Designing a minibinder against a Corynebacterium oxidoreductase

Target, an oxidoreductase from Corynebacterium (perhaps one domain of it): MREADLRYLQEWVSTHAVVEAFVEPETIVNEMSVVLVDITGEFTRRRIGGPKGIDVISSTLGVPVYDVEETGYPQRMREKIERDRILRKREEQRERREKLQRERGESQ
Starting minibinder, 67 residues: QAKVIYSSFGSQKVLLQYYKDQLEKLIKKNASEEIIIKLIDYIKELFPDNPEAIKEFLDFYKKLKSQ

The two are predicted to dock like this:
């Protein structure tokens, strides 16, 4: 685990409310990572290397640490992701509608 | 077992204390009522079979508001 990533996570904990940590397993292409989630569903992700990174996170952040494969991600995080997706879709639809209106107005 | 896997938070008592400390921080920073309600609702989800933990949290909230 890199020192800069640990400092970032420590700063993130200090600047957000009701932070919880969720450990993500390593994959063939990615090393282990941790997701920090605050009470609003805002989150950040950093790589922690391997199992030793779990020990560092658990001993230094002072927040509850969960295994995402056992707990899943918190509902507040999933709701924020879904809300952001909906807002992006609405913005794309609005832009498409405005483009069509300009094209119709110009041809008239 | 449960939702806390690592040793620093190996009991519901220690976990509950973490959230009580977070509630105190929120109140001292004049966090919105919406955020406070979110935390209270979350506590009910974390301890669904432990009404004493939920009561302890709510009693602590009342104490903080009276200061």
């Amino acid at each position: 685990m890199r020192e800069a990533d640990l400092r970032y996570l420590q700063e993130w904990v200090s600047t957000h409310a009701v932070v919880e940590a969720f450990v993500e397993p390593e994959t063939i292409v990615n090393e282990m990572s941790v997701v920090l989630v605050d009470i609003t569903g805002e989150f950040t992700r950093r790589r922690i290397g391997g199992p030793k990174g779990i020990d560092v996170i658990s001993s230094t952040l002072g927040v509850p640490v969960y295994d995402v494969e056992e707990t899943g991600y918190p509902q507040r995080m999933r709701e924020k992701i879904e809300r952001d997706r909906i807002l992006r879709k609405r913005e794309e639809q609005r832009e498409r509608r405005e483009k069509l209106q300009r094209e119709r107005g110009e041809s008239q | 077992q449960a939702k806390v896997i690592y040793s620093s938070f190996g009991s519901q008592k220690v976990l509950l204390q973490y959230y009580k400390d977070q509630l105190e921080k929120l109140i001292k920073k004049n966090a919105s009522e919406e955020i406070i309600i979110k935390l209270i609702d979350y506590i009910k989800e974390l301890f669904p079979d432990n009404p004493e933990a939920i009561k302890e949290f709510l009693d602590f909230y009342k104490k903080l508001k009276s200061q």

The site on the target combines strand residues E20, V23, V65, Y66 and D67, loop residues A17, V18, V19, I39, T40, G62, V63 and P64, and helix residues I54, S58, E70, T71 and R76. Much of it is nonpolar, with acidic groups at E20, D67 and E70. The starting binder meets it with an N-terminal loop and two helices. In the loop, I5 and Y6 lie against Y66, and F9 sits on V63 and P64. In helix 1, L15 and Y18 cover P64, while Y19 and Q22 reach V18. In helix 2, I35, K38 and L39 contact I39, and Y42 hydrogen-bonds to E20. Both the structures and the effects described here were worked out by computation; none was measured in an experiment. The starting binder is the first baseline, and each design is compared with the baseline of the moment.

How does A2V/K3A/K38I change affinity for the target? It probably leaves it unchanged, so the baseline stays. In the binder's loop, V2 gains packing on the target's Y66, where A2 had no steady contact. A3 has only a faint touch on E70 and T71, much as K3 had on Y66 and T71. On helix 2, I38 rests on I39 just as K38 did. The likely reason is that these are edge positions, where a little extra nonpolar surface counts for little.

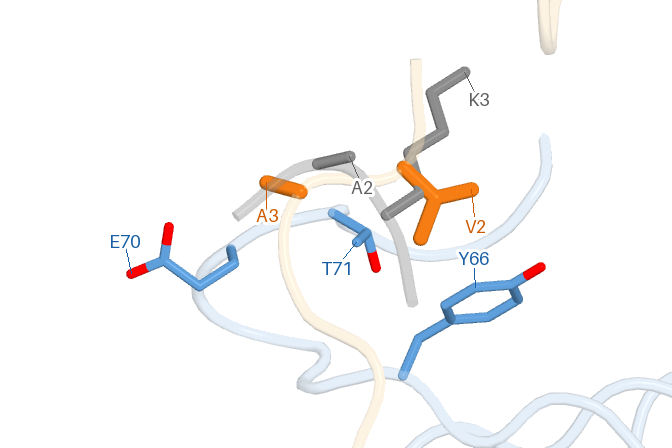
Close-up of K3A and A2V near target residues Y66, E70 and T71, with the old side chains in gray, the new ones in orange and the target in blue. These views use one predicted model apiece and draw its polar contacts as dashes; only those that persist from model to model count as bonds in the text.

With I5S/K38L, is binding to the target tightened or loosened? Tightened, by the look of it, and both mutations join the baseline. I5 packed on Y66 from the loop; the side chain of S5 instead hydrogen-bonds to the backbone of V65. L38 only grazes I39 and T40, Y42 now packs on I39, and Y19 loses its hydrogen bond to Y66. L39 also gives up its packing on I39. Serine's hydroxyl can pair with a strand's backbone as isoleucine's side chain cannot, which may be the gain, though the two mutations were not separated.

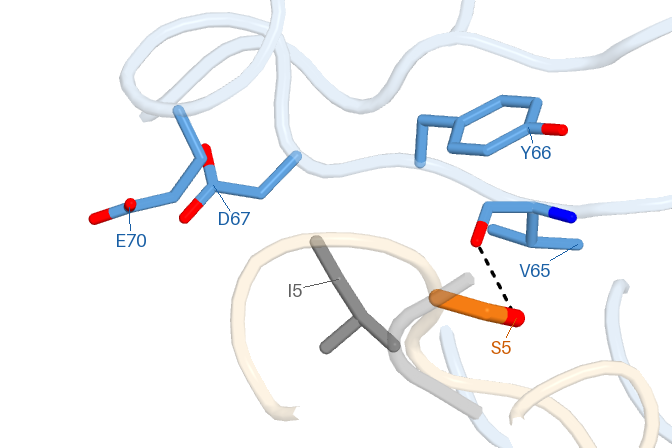
Close-up of I5S beside target residues V65, Y66, D67 and E70.

So if I introduce F9H/L15F/L26P, does binding go down? Yes, it is predicted to drop a long way, and the baseline stays. F9 covered G62, V63 and P64; H9 merely brushes E70. F15 still packs on P64 and adds Y66, while P26 loses L26's light contact with A17 and V18. The whole pose shifts, and Y42 picks up a hydrogen bond to R76. Proline tends to break a helix, so L26P is a natural suspect, but nothing here isolates it.

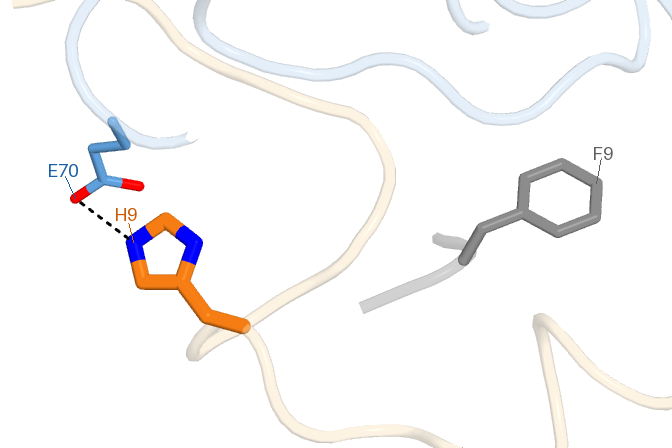
Close-up of F9H near target residue E70, with the old binder laid onto the new pose.

Can K3G/Y18N be regarded as beneficial for engagement of the target? No, it is predicted to be strongly detrimental, and neither mutation is kept. G3 loses K3's faint touch on T71. On helix 1, Y18 packed on V63 and P64 and hydrogen-bonded to the backbone of V19. N18 still reaches V63 and P64, but its hydrogen bond goes to the backbone of V63 instead. Asparagine is smaller and has no ring, so it probably covers this nonpolar patch less well.

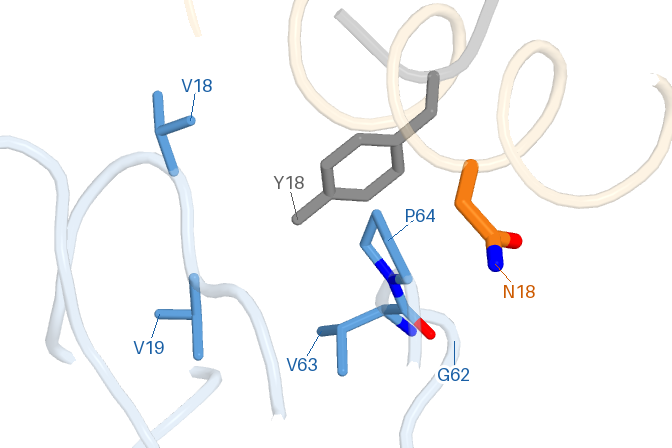
Close-up of Y18N among target residues V18, V19, G62, V63 and P64.

Is it true, as my colleague thinks, that the Y18F/L26Y variant binds the target more poorly than the baseline? Yes, your colleague is probably right, and the baseline holds. F18 keeps the packing on V63 and P64 but, lacking the hydroxyl, loses the hydrogen bond to the backbone of V19. That loss may be the cost. Y26 packs on A17 and V18 more firmly than L26 did, and Y19 regains a hydrogen bond to Y66, while I35 moves from I39 to A17. The new contacts evidently do not make up the difference in the prediction.

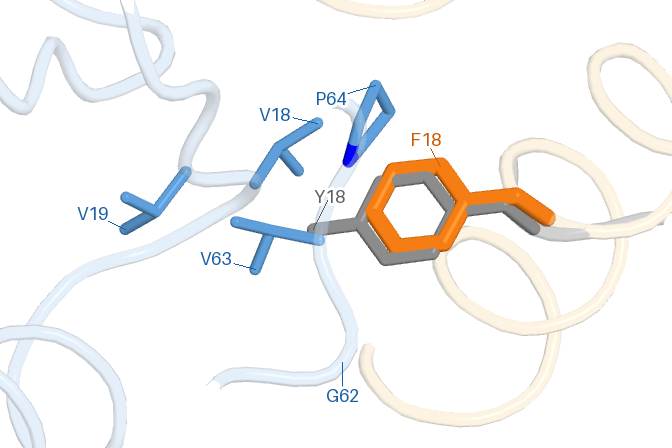
Close-up of Y18F among target residues V18, V19, G62, V63 and P64.

Does the L15M/L38A variant outperform the baseline at binding? No, it is expected to underperform, so the baseline is unchanged. On helix 1, L15 packed on P64, whereas M15 packs on Y66. On helix 2, A38 loses even L38's light contact with I39 and T40, and Y42 no longer packs on I39. Y19 gains P64 and L26 gains A17. Alanine's short side chain leaves less nonpolar surface at position 38, but the cost could equally come from L15M.

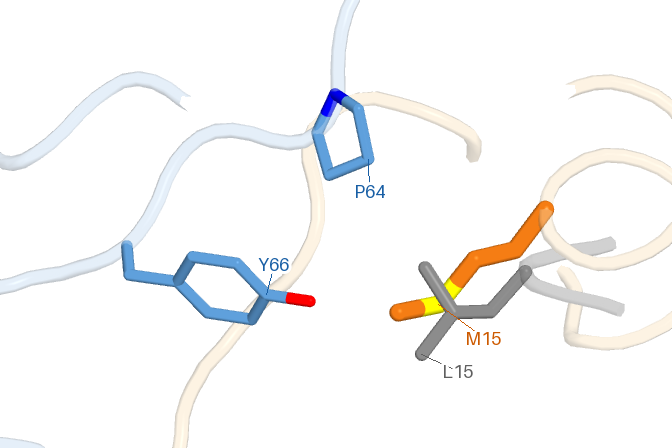
Close-up of L15M beside target residues P64 and Y66.

How does S7G/Y19F/P48K change affinity for the target? It probably raises it, and all three mutations enter the baseline. In the loop, G7 has only a slight touch on S58, where S7 packed on V65. On helix 1, F19 gives up Y19's hydrogen bond to E20 but packs on both V18 and E20. Position 48 touches nothing before or after. L38 now packs on T40 and L39 on I39. Phenylalanine is the less polar ring and may suit its place beside V18 better, though no single mutation can be credited.

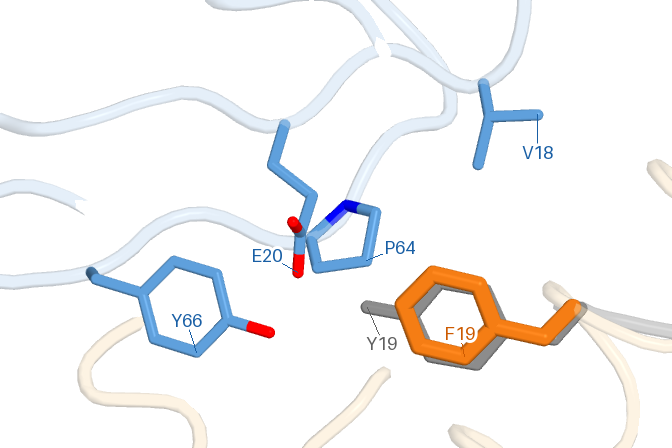
Close-up of Y19F among target residues V18, E20, P64 and Y66.

With S5R/F19M/Y42N, is binding to the target tightened or loosened? Much loosened, by the look of it, and the baseline stays. S5 had paired backbone to backbone with V65, and its side chain hydrogen-bonded to E70 and to the backbone of D67. R5 keeps the V65 pairing and forms a salt bridge with E70. M19 holds F19's contacts with V18 and E20. N42, however, only skims E20, I39 and R76, losing Y42's hydrogen bond to E20, and L38 leaves T40. Small, polar asparagine offers little to I39, which may explain part of the loss.

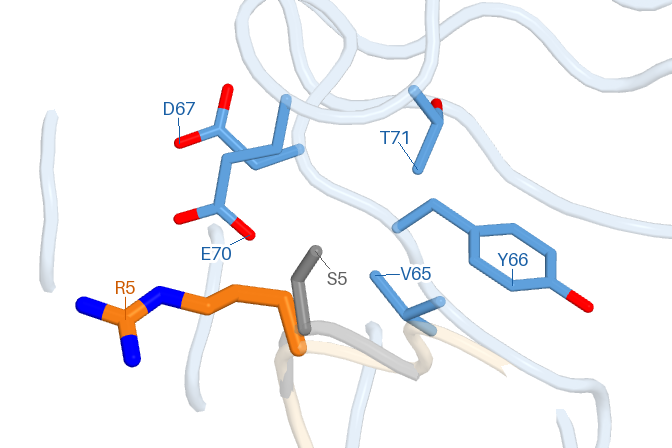
Close-up of S5R among target residues V65, Y66, D67, E70 and T71.

So if I introduce F9Y/S66A, does binding go down? No, it is predicted to hold steady, and the baseline is kept. Y9 has no steady contact, where F9 packed on G62, V63 and P64. Nearby, S5 loses Y66, and Y6 loses V23 and I54. Position 66, near the binder's C-terminus, touches nothing either way. The contacts do not explain why so much loss costs so little.

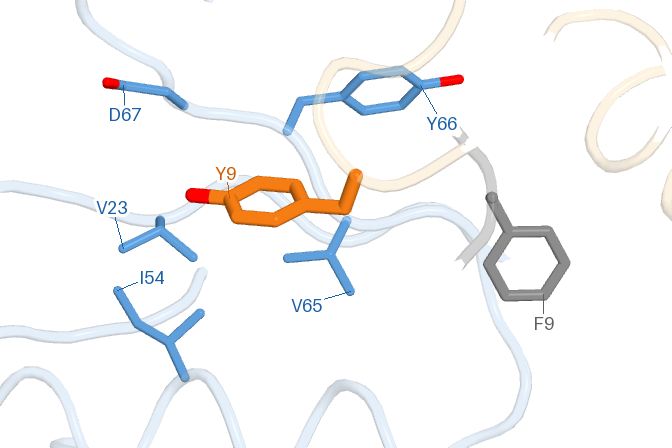
Close-up of F9Y near target residues V23, I54, V65, Y66 and D67, with the old binder laid onto the new pose.

Can K3P/F9Y be regarded as beneficial for engagement of the target? No, it looks inconsequential, and the baseline remains. Here Y9 keeps all of F9's packing on G62, V63 and P64, and its side chain adds a hydrogen bond to the backbone of G62. P3 packs on Y66, where K3 barely reached it. Tyrosine keeps the aromatic ring, which probably lets it stand in for phenylalanine.

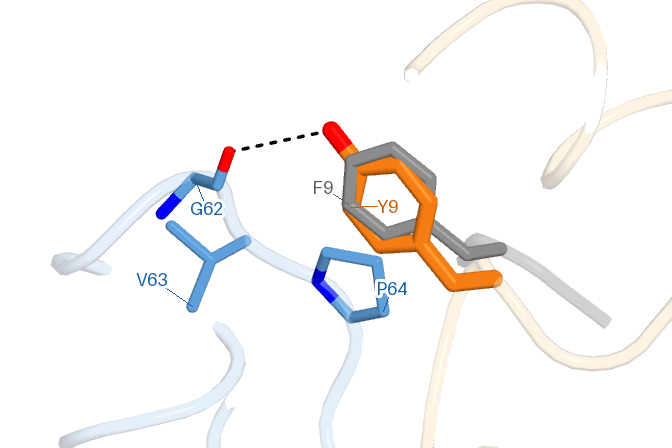
Close-up of F9Y against target residues G62, V63 and P64.

Is it true, as my colleague thinks, that the F9E/Q22Y variant binds the target more poorly than the baseline? Yes, by a wide margin in the prediction, and the baseline stands. E9 makes no steady contact. On helix 1, Y22 packs on A17 and V18 and hydrogen-bonds to the backbones of H16 and V18, more than Q22 managed. Yet the pose shifts, S5 loses Y66, and Y6 loses V23 and I54. A charged glutamate is a poor match for the nonpolar patch around V63 and P64, a plausible cause, though Q22Y is not cleared.

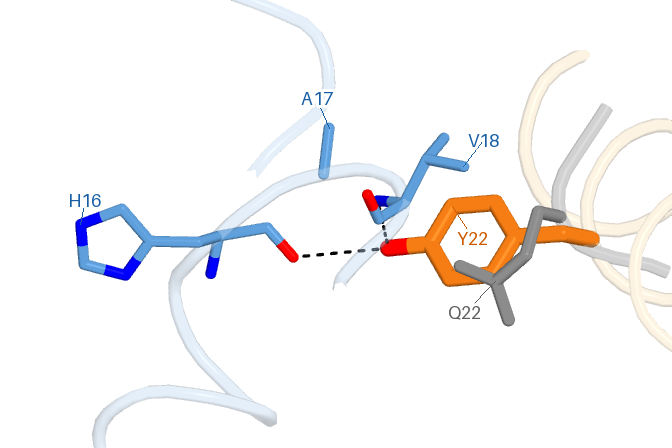
Close-up of Q22Y among target residues H16, A17 and V18.

Does the V4F/G7N/L39Y variant outperform the baseline at binding? No, it is predicted to fall far short, and nothing is carried forward. F4 loses V4's packing on Y66, and N7 loses G7's slight touch on S58. Y39 still packs on V18 and I39, as L39 did. Y6 loses V23 and its backbone pairing with V65, and L38 leaves T40, although Q22 and L26 gain contacts with V18. The bulkier side chains at 4 and 7 may disturb the loop, but the three mutations cannot be told apart.

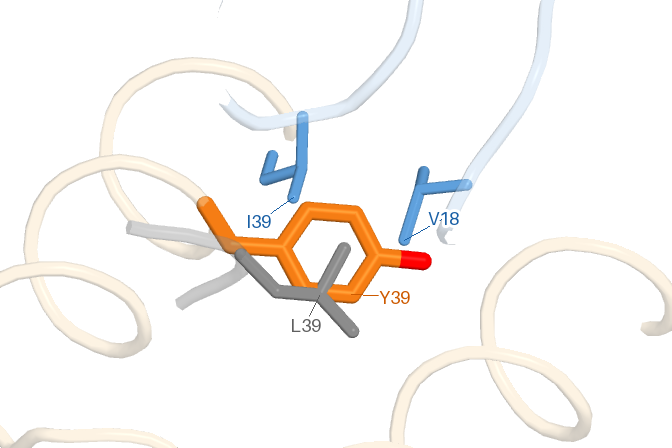
Close-up of L39Y beside target residues V18 and I39.

How does S5G/Y6Q/Y18L change affinity for the target? It probably lowers it greatly, so the baseline stays. G5 keeps only a trace of contact with Y66. Y6 had packed on V23, I54, V65, Y66 and D67, with hydrogen bonds to V65 and D67; Q6 has no steady contact. L18 packs on G62 and P64 without Y18's hydrogen bond to V19. The pose shifts, and F9 leaves its patch, while S8 and L15 move onto Y66 and F19 onto P64. Two aromatic rings and a hydroxyl-bearing serine go at once, which probably strips the loop of its hold.

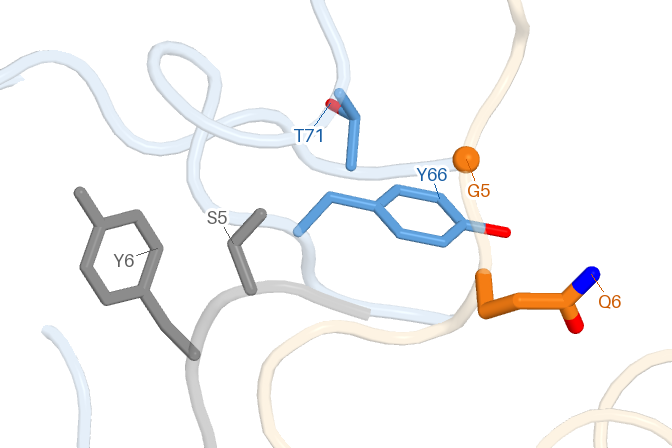
Close-up of Y6Q and S5G near target residues Y66 and T71, with the old binder laid onto the new pose.

With Y6K/L39Q/Y42W, is binding to the target tightened or loosened? Far looser, by the look of it, and the baseline is untouched. The model does not settle on a trustworthy arrangement, so the new contacts of K6, Q39 and W42 cannot be read. What is at stake is clear from the baseline: Y6's broad contacts, L39's packing on V18 and I39, and Y42's hold on E20 and I39. Polar glutamine probably suits the nonpolar spot at 39 poorly, but the blame cannot be divided.

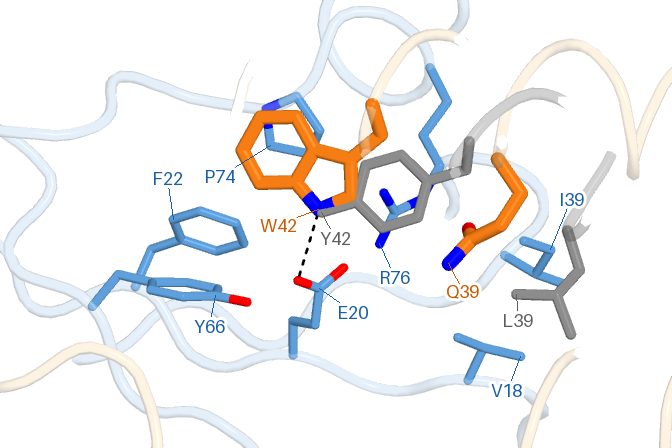
Close-up of Y42W and L39Q among target residues V18, E20, F22, I39, Y66, P74 and R76.

So if I introduce Y6M/F9M/Y42W, does binding go down? Yes, it is predicted to drop sharply, and the baseline stays. M6 keeps only D67 of Y6's contacts, and M9 has none. W42 retains the hydrogen bond to E20 but packs on P74 rather than I39. S5 loses Y66 and L39 loses V18, while L26 gains V18 and L38 trades T40 for I39. Tryptophan's larger ring may not fit where tyrosine's did, though the two methionines are equally open to suspicion.

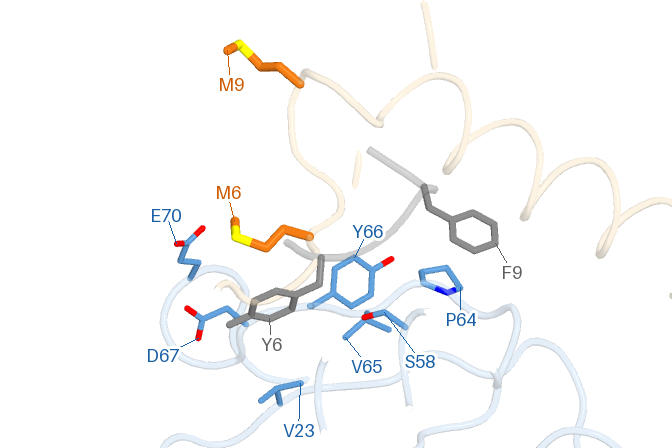
Close-up of Y6M and F9M among target residues V23, S58, P64, V65, Y66, D67 and E70.

Can K3R/L38A be regarded as beneficial for engagement of the target? No, it is predicted to be inconsequential, and the baseline remains. R3 touches Y66 and T71 as faintly as K3 did, which fits swapping one positive charge for another. A38 swaps L38's packing on T40 for a light touch on I39, and I35 and Y42 no longer pack on I39. Since L38A is tolerated here, L15M looks the likelier culprit in the earlier pairing, with the caution that the baseline has changed since.

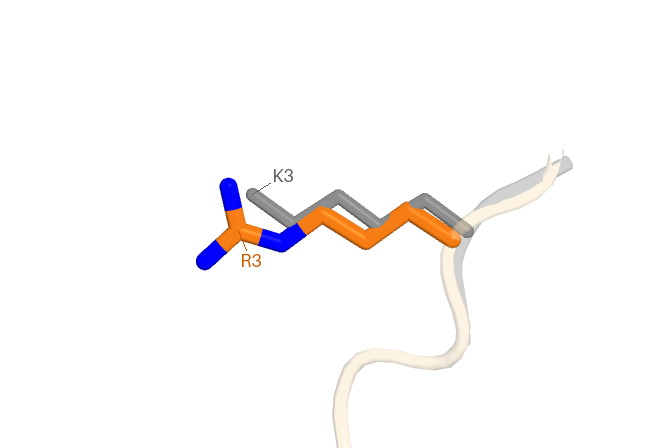
Close-up of K3R, with no target residue close enough to be drawn.

Is it true, as my colleague thinks, that the Y6V/Y42L variant binds the target more poorly than the baseline? No, binding is predicted to be comparable, and the baseline is kept. V6 barely meets Y66, losing nearly all of Y6's contacts. L42 packs on I39 but gives up E20. F9 loses G62 and L38 loses T40. In exchange, S8 packs on V65 and hydrogen-bonds to its backbone through both its own backbone and its side chain. That new pairing may compensate for the lost tyrosines.

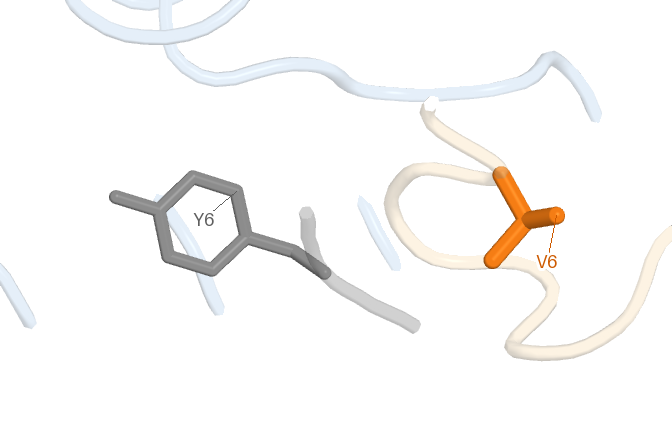
Close-up of Y6V, with the old binder laid onto the new pose and no target residue close enough to be drawn.

The best design overall is therefore the baseline set by S7G/Y19F/P48K, which also carries I5S/K38L. It is predicted to bind better than the starting binder, through an interface modelled with confidence.
Best design: QAKVSYGSFGSQKVLLQYFKDQLEKLIKKNASEEIIILLIDYIKELFKDNPEAIKEFLDFYKKLKSQ

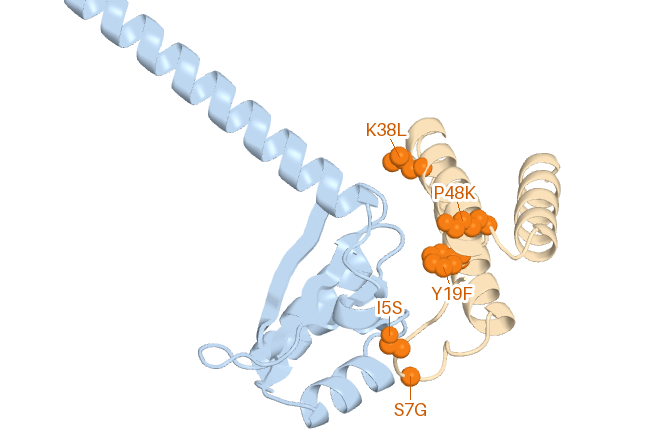
The whole final complex, with the target in pale blue, the binder in pale orange and the side chains that differ from the start shown as orange spheres.

What does this target want from a binder? The predictions favor a small, hydroxyl-bearing serine at position 5, beside V65, D67 and E70; arginine and glycine there appear only in designs that fare far worse. Position 9 wants an aromatic ring over G62, V63 and P64: F or Y serves, while H, E and M all come in poor company. Position 18 asks for tyrosine, ring and hydroxyl together, since N, F and L each accompany a loss. Leucine is the safe choice at 15, near P64, and at 39, between V18 and I39. Phenylalanine at 19 sits well beside V18 and E20.

Tyrosine at 6 and 42 makes rich contacts, with Y66 and its neighbors and with E20 and I39, yet Y6V/Y42L holds level, so neither is strictly required. K, Q and M at 6, and N and W at 42, are best avoided. Positions 3 and 38 are forgiving and matter less. Above all, avoid placing charge or extra polarity against the nonpolar patches, and avoid proline within helix 1. Most of these mutations were tried in company, so each lesson is a lean rather than a rule.